A tryptophan on one of the target's helices lines a largely hydrophobic pocket, and the starting design tucks its C-terminal tail against it. The target is a nuclear transport factor 2 family protein from Streptomyces, and the design is an 88-residue minibinder. All structures and outcomes here are computed, with each effect judged by comparing predicted interfaces and none measured.

Target sequence: MDDRYAIIEICDRMGWHSDRREWDRATTLFSHKVLLDYTSLLGGSPTTVTPKEIVDSWIAVLGGYDTSQHLMTSHLVTLEGDAAECTTSFQATHRLDNPMGSPLWRIGGTYRFHLVRSTAGWKIDELAMNILWTEGNRNILDIAAERQAAKATS

Starting binder: SSELAKRAREVAEKLVRESENFDMGDIEELYRMAKRLIDEERPPWDEAFELYRLVKRATEEAKGKDREAFKLLLRIYVALADALFGYH

Predicted starting complex, target first:
Amino acid sequence: MDDRYAIIEICDRMGWHSDRREWDRATTLFSHKVLLDYTSLLGGSPTTVTPKEIVDSWIAVLGGYDTSQHLMTSHLVTLEGDAAECTTSFQATHRLDNPMGSPLWRIGGTYRFHLVRSTAGWKIDELAMNILWTEGNRNILDIAAERQAAKATS
Amino acid sequence: SSELAKRAREVAEKLVRESENFDMGDIEELYRMAKRLIDEERPPWDEAFELYRLVKRATEEAKGKDREAFKLLLRIYVALADALFGYH
């Protein structure tokens, strides 16, 4: 299999599985430990998290929207042996009908992925995000979170 | 700042320890501190992740015990999750 295409697909699957609420499949994209490194944008120190911690946060934040759509484009892949980097451009749209305004909250930016080859294929072991713009009704984030919490009992 | 993060963690630790009787004043203070921490130019991310883990626990403890506490803790938890995990 072409490693470049496999890497691009994994990065795209991150958005795809989240939008389809396929949380178990989203978990499988990641290595056992994942470095979240926003130091180039926000400062501070990098932090290591688990795939469960990542996906739990996404369930809480994203799961209550009526619809979410993540578009990943402009993949720039660098391969070096058993390691790779992939930078993408993204736009995400979140939709939730509500009485207080626009049903849309939108974010555009870039992701940087670092990946390692494993016996189970390529896995994401480092993730960084850079937000370039936002637009819409951010207040629906709280409404969506309350909807998710109301339906999640397990 | 590290000072703000330390104060927020102390309040969050108290909420977890005393989860049978949530003080809404403490939760309201924690909400303000968390929002300020997220809005800092250079937040101390490792300390913010520790705060996130404590708030997640406090939110889980409040669910089914104290509806008012739960709703505000959930907003703190989601605000931290959105800021720290950066996925939209």
């Amino acid at each position: 299999m072409d490693d470049r295409y496999a890497i691009i697909e994994i990065c795209d699957r991150m958005g795809w599985h989240s939008d389809r609420r396929e949380w178990d499949r989203a978990t499988t994209l990641f290595s056992h430990k994942v470095l979240l490194d926003y130091t180039s944008l926000l400062g501070g120190s990098p932090t290591t998290v688990t795939p469960k911690e990542i996906v739990d946060s996404w369930i809480a934040v994203l799961g209550g929207y009526d619809t979410s759509q993540h578009l990943m484009t402009s993949h720039l892949v660098t391969l070096e042996g058993d390691a790779a980097e992939c930078t993408t451009s993204f736009q995400a749209t979140h939709r939730l009908d509500n009485p207080m305004g626009s049903p849309l909250w939108r974010i555009g930016g870039t992701y940087r992925f670092h990946l390692v080859r494993s016996t189970a294929g390529w896995k994401i072991d480092e993730l960084a995000m850079n937000i370039l713009w936002t637009e819409g009704n951010r207040n629906i984030l709280d409404i969506a979170a309350e909807r998710q919490a109301a339906k999640a009992t397990s | 700042s590290s000072e703000l993060a330390k104060r927020a963690r102390e309040v969050a630790e108290k909420l977890v320890r005393e989860s049978e009787n949530f003080d809404m004043g403490d939760i309201e203070e924690l909400y303000r501190m968390a929002k300020r921490l997220i809005d800092e130019e250079r937040p101390p991310w490792d300390e913010a992740f520790e705060l996130y883990r404590l708030v997640k626990r406090a939110t889980e403890e409040a669910k089914g015990k104290d509806r008012e506490a739960f709703k505000l803790l959930l907003r703190i938890y989601v605000a931290l999750a959105d800021a720290l995990f950066g996925y939209h």

That tryptophan is target W58, and its pocket neighbours include M14, S18, L62, H70 and Y111. The binder's third and fourth helices cover the surface nearby. Each round makes one swap in the reference, the best design so far.

## Round 1: position 74

The swap is L to V at position 74, in the binder's fourth helix, where leucine rests against target E146 and A149. With it, binding is predicted to stay about flat, and the starting design remains the reference. Valine keeps both contacts and adds A145, so a smaller hydrophobic side chain seems sufficient in this pose.

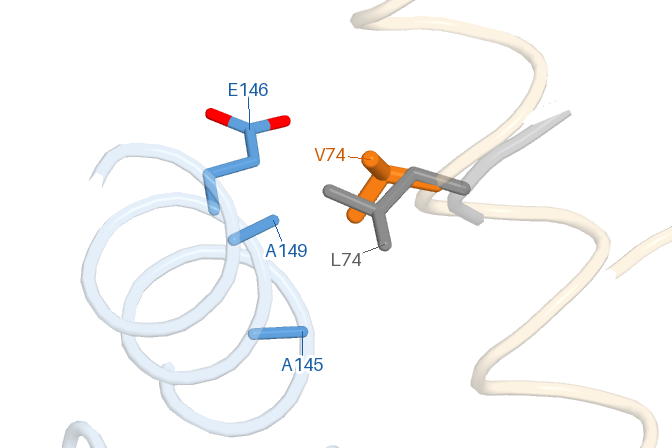
L to V at position 74 beside target A145, E146 and A149, with the old side chain gray, the new one orange and target residues blue. The close-ups each come from a single predicted structure, whose polar contacts are dashed; only those that persist from model to model count as bonds in the text.

## Round 2: position 53

R to Q at position 53 replaces a third-helix arginine that forms a salt bridge with target E53. The predicted effect on binding is detrimental, and the swap is dropped. Glutamine only grazes that glutamate, and binder F85 loses contact with it too. The missing charge pair is the likely cost.

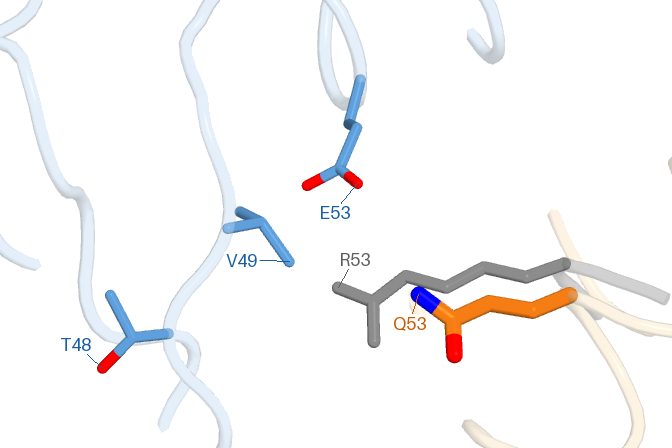
R to Q at position 53, with target T48, V49 and E53.

## Round 3: position 78

V to F at position 78 changes a fourth-helix valine that lies against target L141 and A145. In the modelled complex, this is a strongly affinity-enhancing change, and the variant becomes the reference.

Phenylalanine reaches target A60, A145, Q148 and A149, bridging two helices whose small alanines probably leave room for a ring. The pose also shifts. Binder R42, W45 and D46 gain contacts with the target loop from L42 to G44, while K63 and F70 leave A149. In the tail, H88 now occupies the W58 pocket and Y87 sits near target W105. The gain may owe something to this reseating as well as to the ring itself.

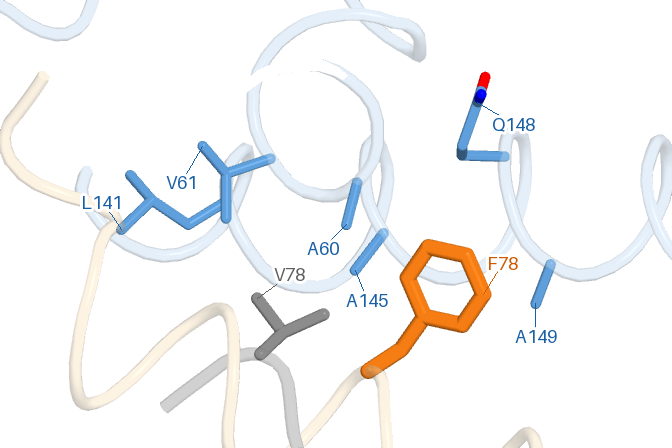
V to F at position 78, with target A60, V61, L141, A145, Q148 and A149.

## Round 4: position 70

F to V at position 70 replaces a fourth-helix ring that now leans on target T153. If it is applied, binding is expected to fall sharply, so F70 stays. The variant cannot be placed on the target with confidence. Valine may be too short to reach T153 or to support the binder's own helix packing.

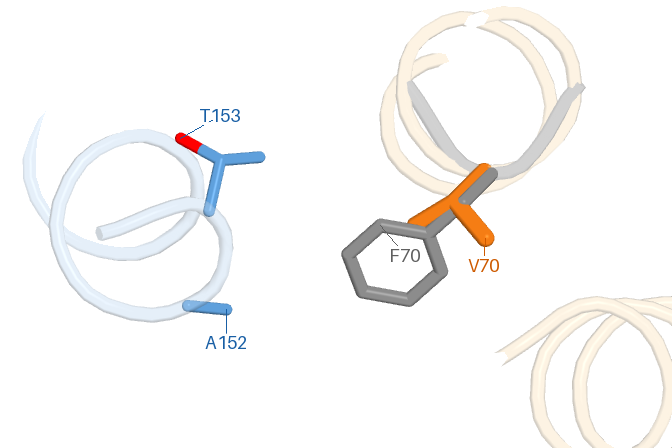
F to V at position 70, overlaid on the reference pose near target A152 and T153.

## Round 5: position 88

H to N at position 88 alters the binder's last residue. Histidine packs against target W58, L62 and H70 and hydrogen-bonds to S18 and Y111, while its backbone bonds to H94. The computed effect is severely detrimental, and the swap is set aside. No reliable pose emerges. Asparagine can still make hydrogen bonds, which suggests that the pocket also needs the bulk of a ring.

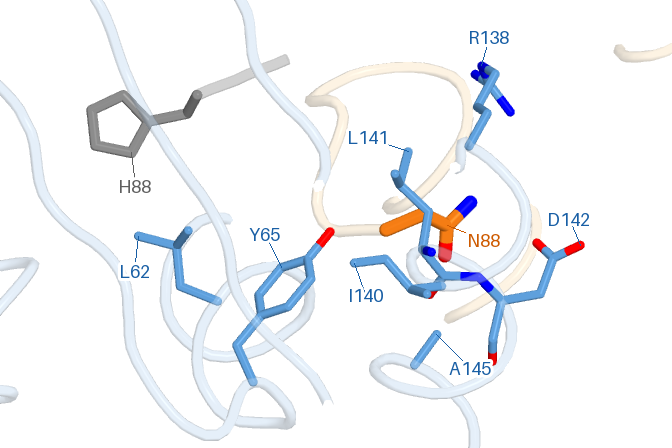
H to N at position 88, overlaid on the reference pose with target L62, Y65, R138 and L141.

## Round 6: position 45

W to V at position 45 changes a third-helix tryptophan that covers target L36, Y38, T39 and L42 and makes a backbone-to-backbone hydrogen bond with G43. The variant is predicted to be strongly affinity-reducing and is not kept. Valine retains only L42 and the backbone bond, and binder R42 and D46 also let go of the loop. The broad indole apparently anchors this edge of the interface.

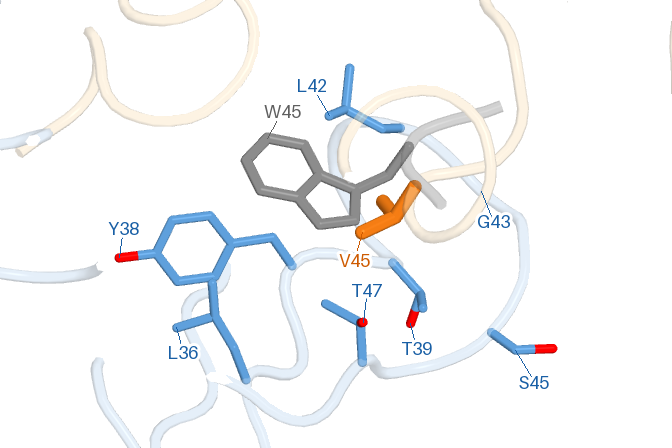
W to V at position 45, with target L36, Y38, T39, L42 and G43.

## Round 7: position 81

A to W at position 81 replaces a fourth-helix alanine in light contact with target A60 and V61. With this swap, predicted binding drops steeply, and the reference stands. The model finds no convincing complex. The two helices probably pass too close here to admit an indole.

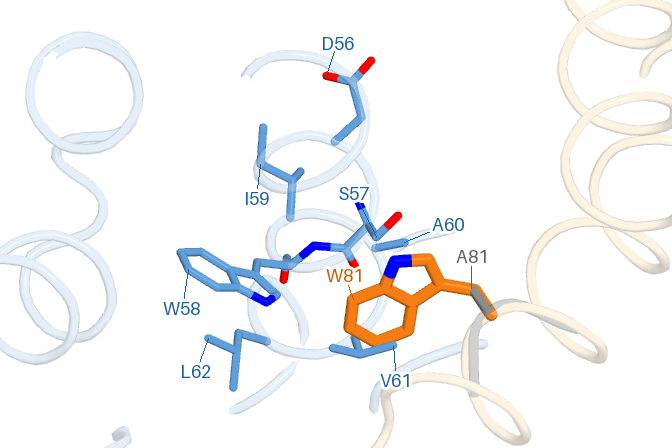
A to W at position 81, overlaid on the reference pose beside target S57, A60 and V61.

## Round 8: position 87

Y to L at position 87 changes the tail tyrosine, which sits against target L41, W105, I131 and T134 and hydrogen-bonds to R138. The effect on modelled binding is highly unfavorable, so Y87 stays. The pose shifts, leucine moves into the W58 pocket that H88 holds in the reference, and several contacts with the target's L42 loop disappear. Tyrosine may be what keeps the tail in register, though this swap removes ring and hydroxyl together.

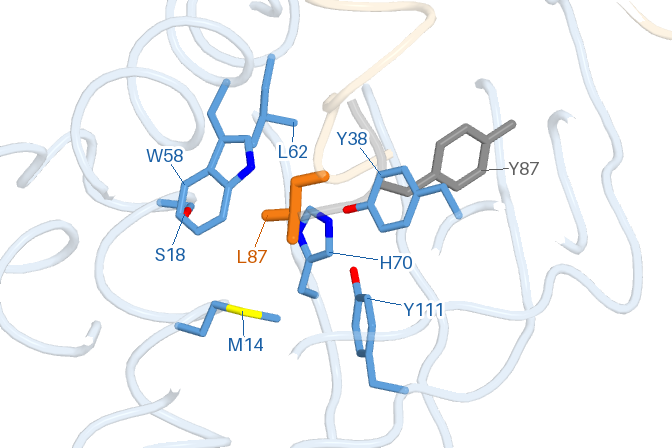
Y to L at position 87, with the old binder overlaid on the new pose near target M14, W58, L62, H70 and Y111.

## Round 9: position 44

P to A at position 44 affects a loop proline just before the binder's third helix, where it brushes target L42, G43 and G44. In the prediction this is a strongly affinity-reducing change, and it is discarded. The variant has no dependable pose. Such light contacts do not explain the loss, but proline's rigidity may help position W45.

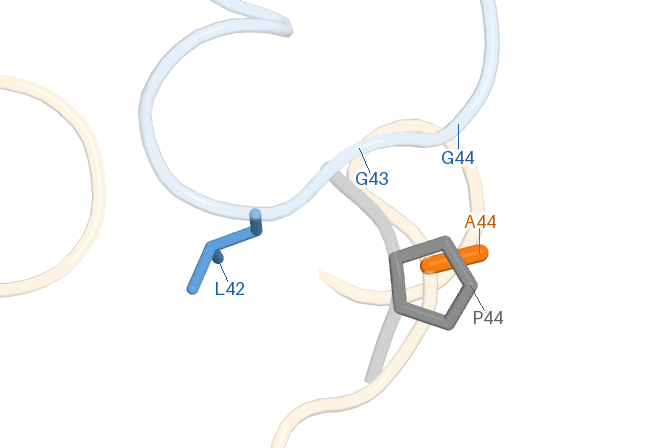
P to A at position 44, overlaid on the reference pose by target L42, G43 and G44.

## Round 10: position 67

R to G at position 67 replaces a fourth-helix arginine that only just reaches target T153. If it is made, binding is expected to weaken greatly, so R67 remains. The predicted placement becomes uncertain. The lost contact seems too small to account for this, and glycine may instead loosen the helix.

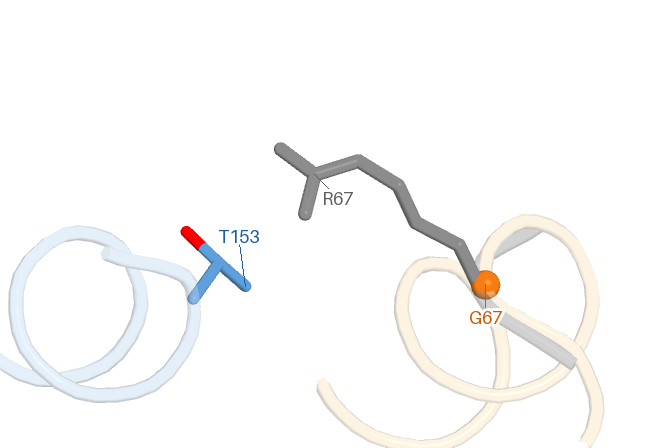
R to G at position 67, overlaid on the reference pose next to target T153.

## Round 11: position 87

Y to F at position 87 removes only the hydroxyl from the tyrosine that packs by target W105 and bonds to R138. The predicted effect is severely detrimental, and the reference is unchanged. Like leucine, phenylalanine moves to the W58 pocket, touching target M14, S18, L62, H70 and Y111 as well. A ring alone is therefore not enough, and the hydroxyl's bond to R138 probably holds this residue in its own site.

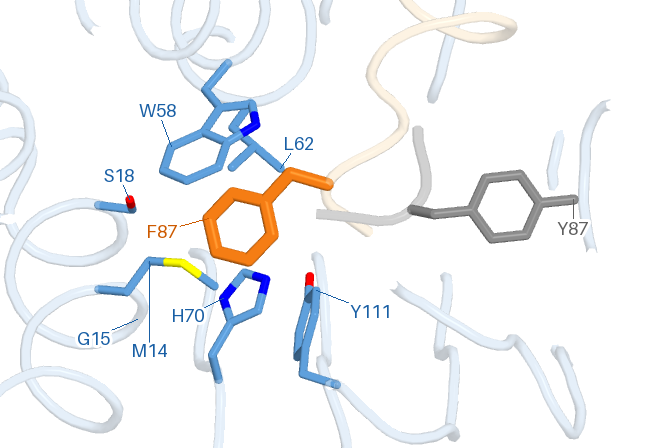
Y to F at position 87, with the old binder overlaid on the new pose near target M14, S18, W58, H70 and Y111.

## Round 12: position 74

L to M at position 74 changes a leucine that now touches just target A149. The variant is computed to be strongly affinity-reducing and is dropped. It yields no trustworthy pose, and the contacts do not say why. Valine was tolerated here, so a compact, branched side chain may suit better than a long flexible one, but that test preceded the pose shift.

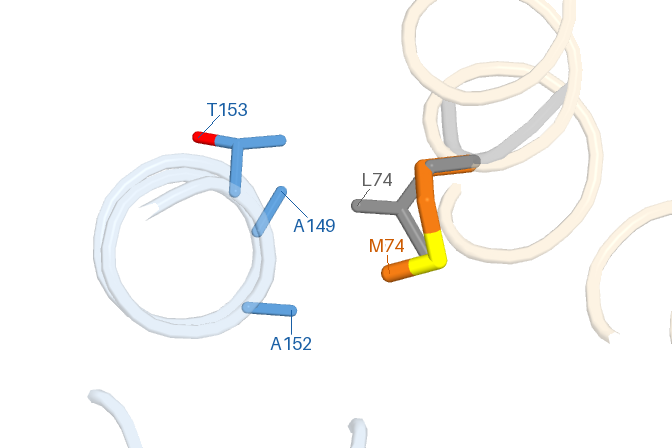
L to M at position 74, overlaid on the reference pose near target A149, A152 and T153.

## Round 13: position 82

D to T at position 82 replaces a fourth-helix aspartate that lies against target L141, close to the negative charge of D142. With this swap, binding is predicted to go up, and the variant becomes the reference, carrying F78 and T82. Threonine keeps the L141 contact without the charge, so relief of repulsion is the likely benefit. The aspartate's salt bridge to target R138 in the starting design is already absent from this pose.

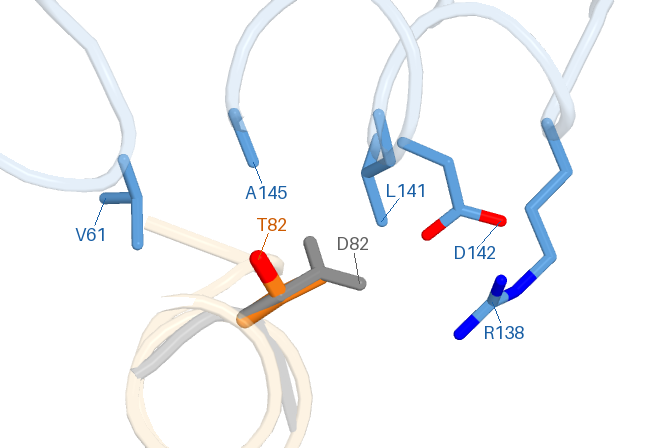
D to T at position 82, with target R138, L141, D142 and A145.

## Round 14: position 49

F to R at position 49 changes a third-helix ring lying on target strand residues T47 and V49. The modelled effect on binding is highly unfavorable, and F49 is retained. Arginine touches only T47, and binder W45 loses target Y38, T39 and its bond to G43. A charged side chain probably covers this patch poorly and unsettles the nearby tryptophan.

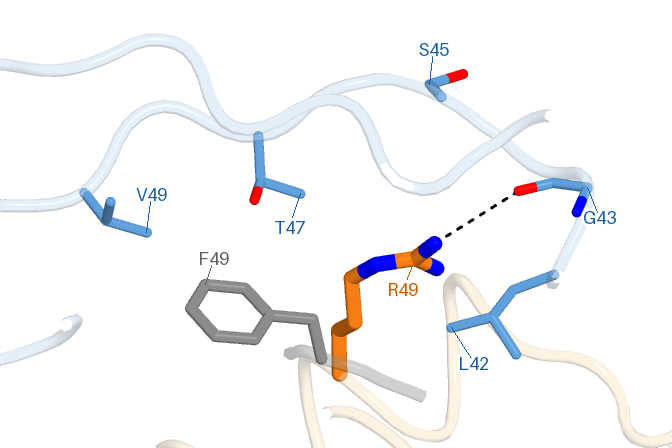
F to R at position 49, with target L42, G43, T47 and V49.

## Round 15: position 52

Y to T at position 52 replaces a third-helix tyrosine that skims target E53, D56 and S57. The prediction makes this a strongly affinity-reducing change, and it is not adopted. Threonine has no lasting contact with the target, and binder W45 again loses Y38, T39 and G43. Tyrosine may brace the helix in its bound position, since its direct contacts explain little.

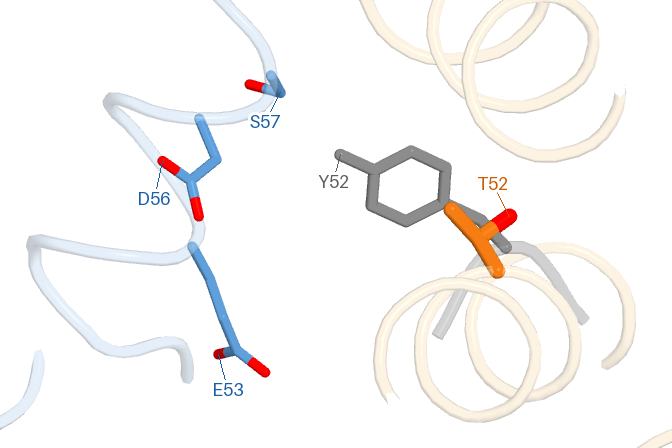
Y to T at position 52, with target E53, D56 and S57.

## Round 16: position 88

H to W at position 88 changes the terminal histidine, which in this reference packs against target W58 and L62, hydrogen-bonds to Y38 and Y111, and bonds through its backbone to H94. If it is applied, predicted binding stays roughly level, so the reference keeps H88. Tryptophan spreads across target M14, G15, W58, H70, M72, F90 and Y111 and bonds to S18. Wider packing may simply offset the lost bonds to Y38 and Y111. Taken with the asparagine result, this points to a pocket that prefers a ring with a polar group.

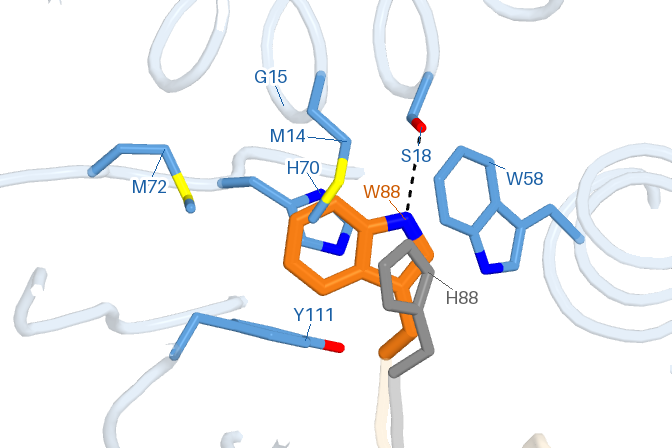
H to W at position 88, with target M14, S18, W58, H70, M72 and Y111.

## What the target wants

The best design carries V to F at position 78 and D to T at position 82. It is predicted to bind far better than the start, with a confidently modelled interface.

Final binder: SSELAKRAREVAEKLVRESENFDMGDIEELYRMAKRLIDEERPPWDEAFELYRLVKRATEEAKGKDREAFKLLLRIYFALATALFGYH

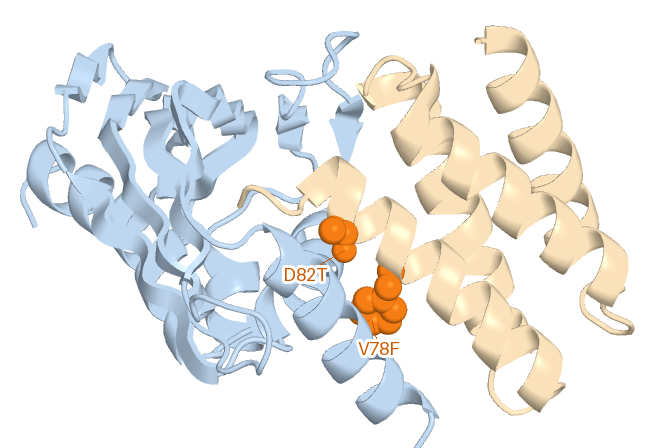
The whole final complex, with the target pale blue, the binder pale orange and the side chains that differ from the start as orange spheres.

The predictions favor a binder with aromatic anchors across the site. In the tail, Y87 needs its hydroxyl, directed at target R138, and position 88 needs a ring such as histidine or tryptophan for the W58 pocket. On the fourth helix, F78 bridges target A60 and the helix bearing A145 and A149, with F70 farther along at T153. On the third, W45 and F49 cover target Y38, T39, T47 and V49. Binder F85 also packs against target L36, Y38, S57 and V61, though it is untested.

Around these anchors, the models prefer a positive residue at binder position 53 facing target E53, a neutral one at 82 beside target L141 and D142, and a small one at 81. They argue against shrinking the anchors, putting arginine at 49 or using methionine at 74. They also caution against treating light contacts as expendable, since replacing binder P44, Y52 or R67 brings a large predicted loss in each case.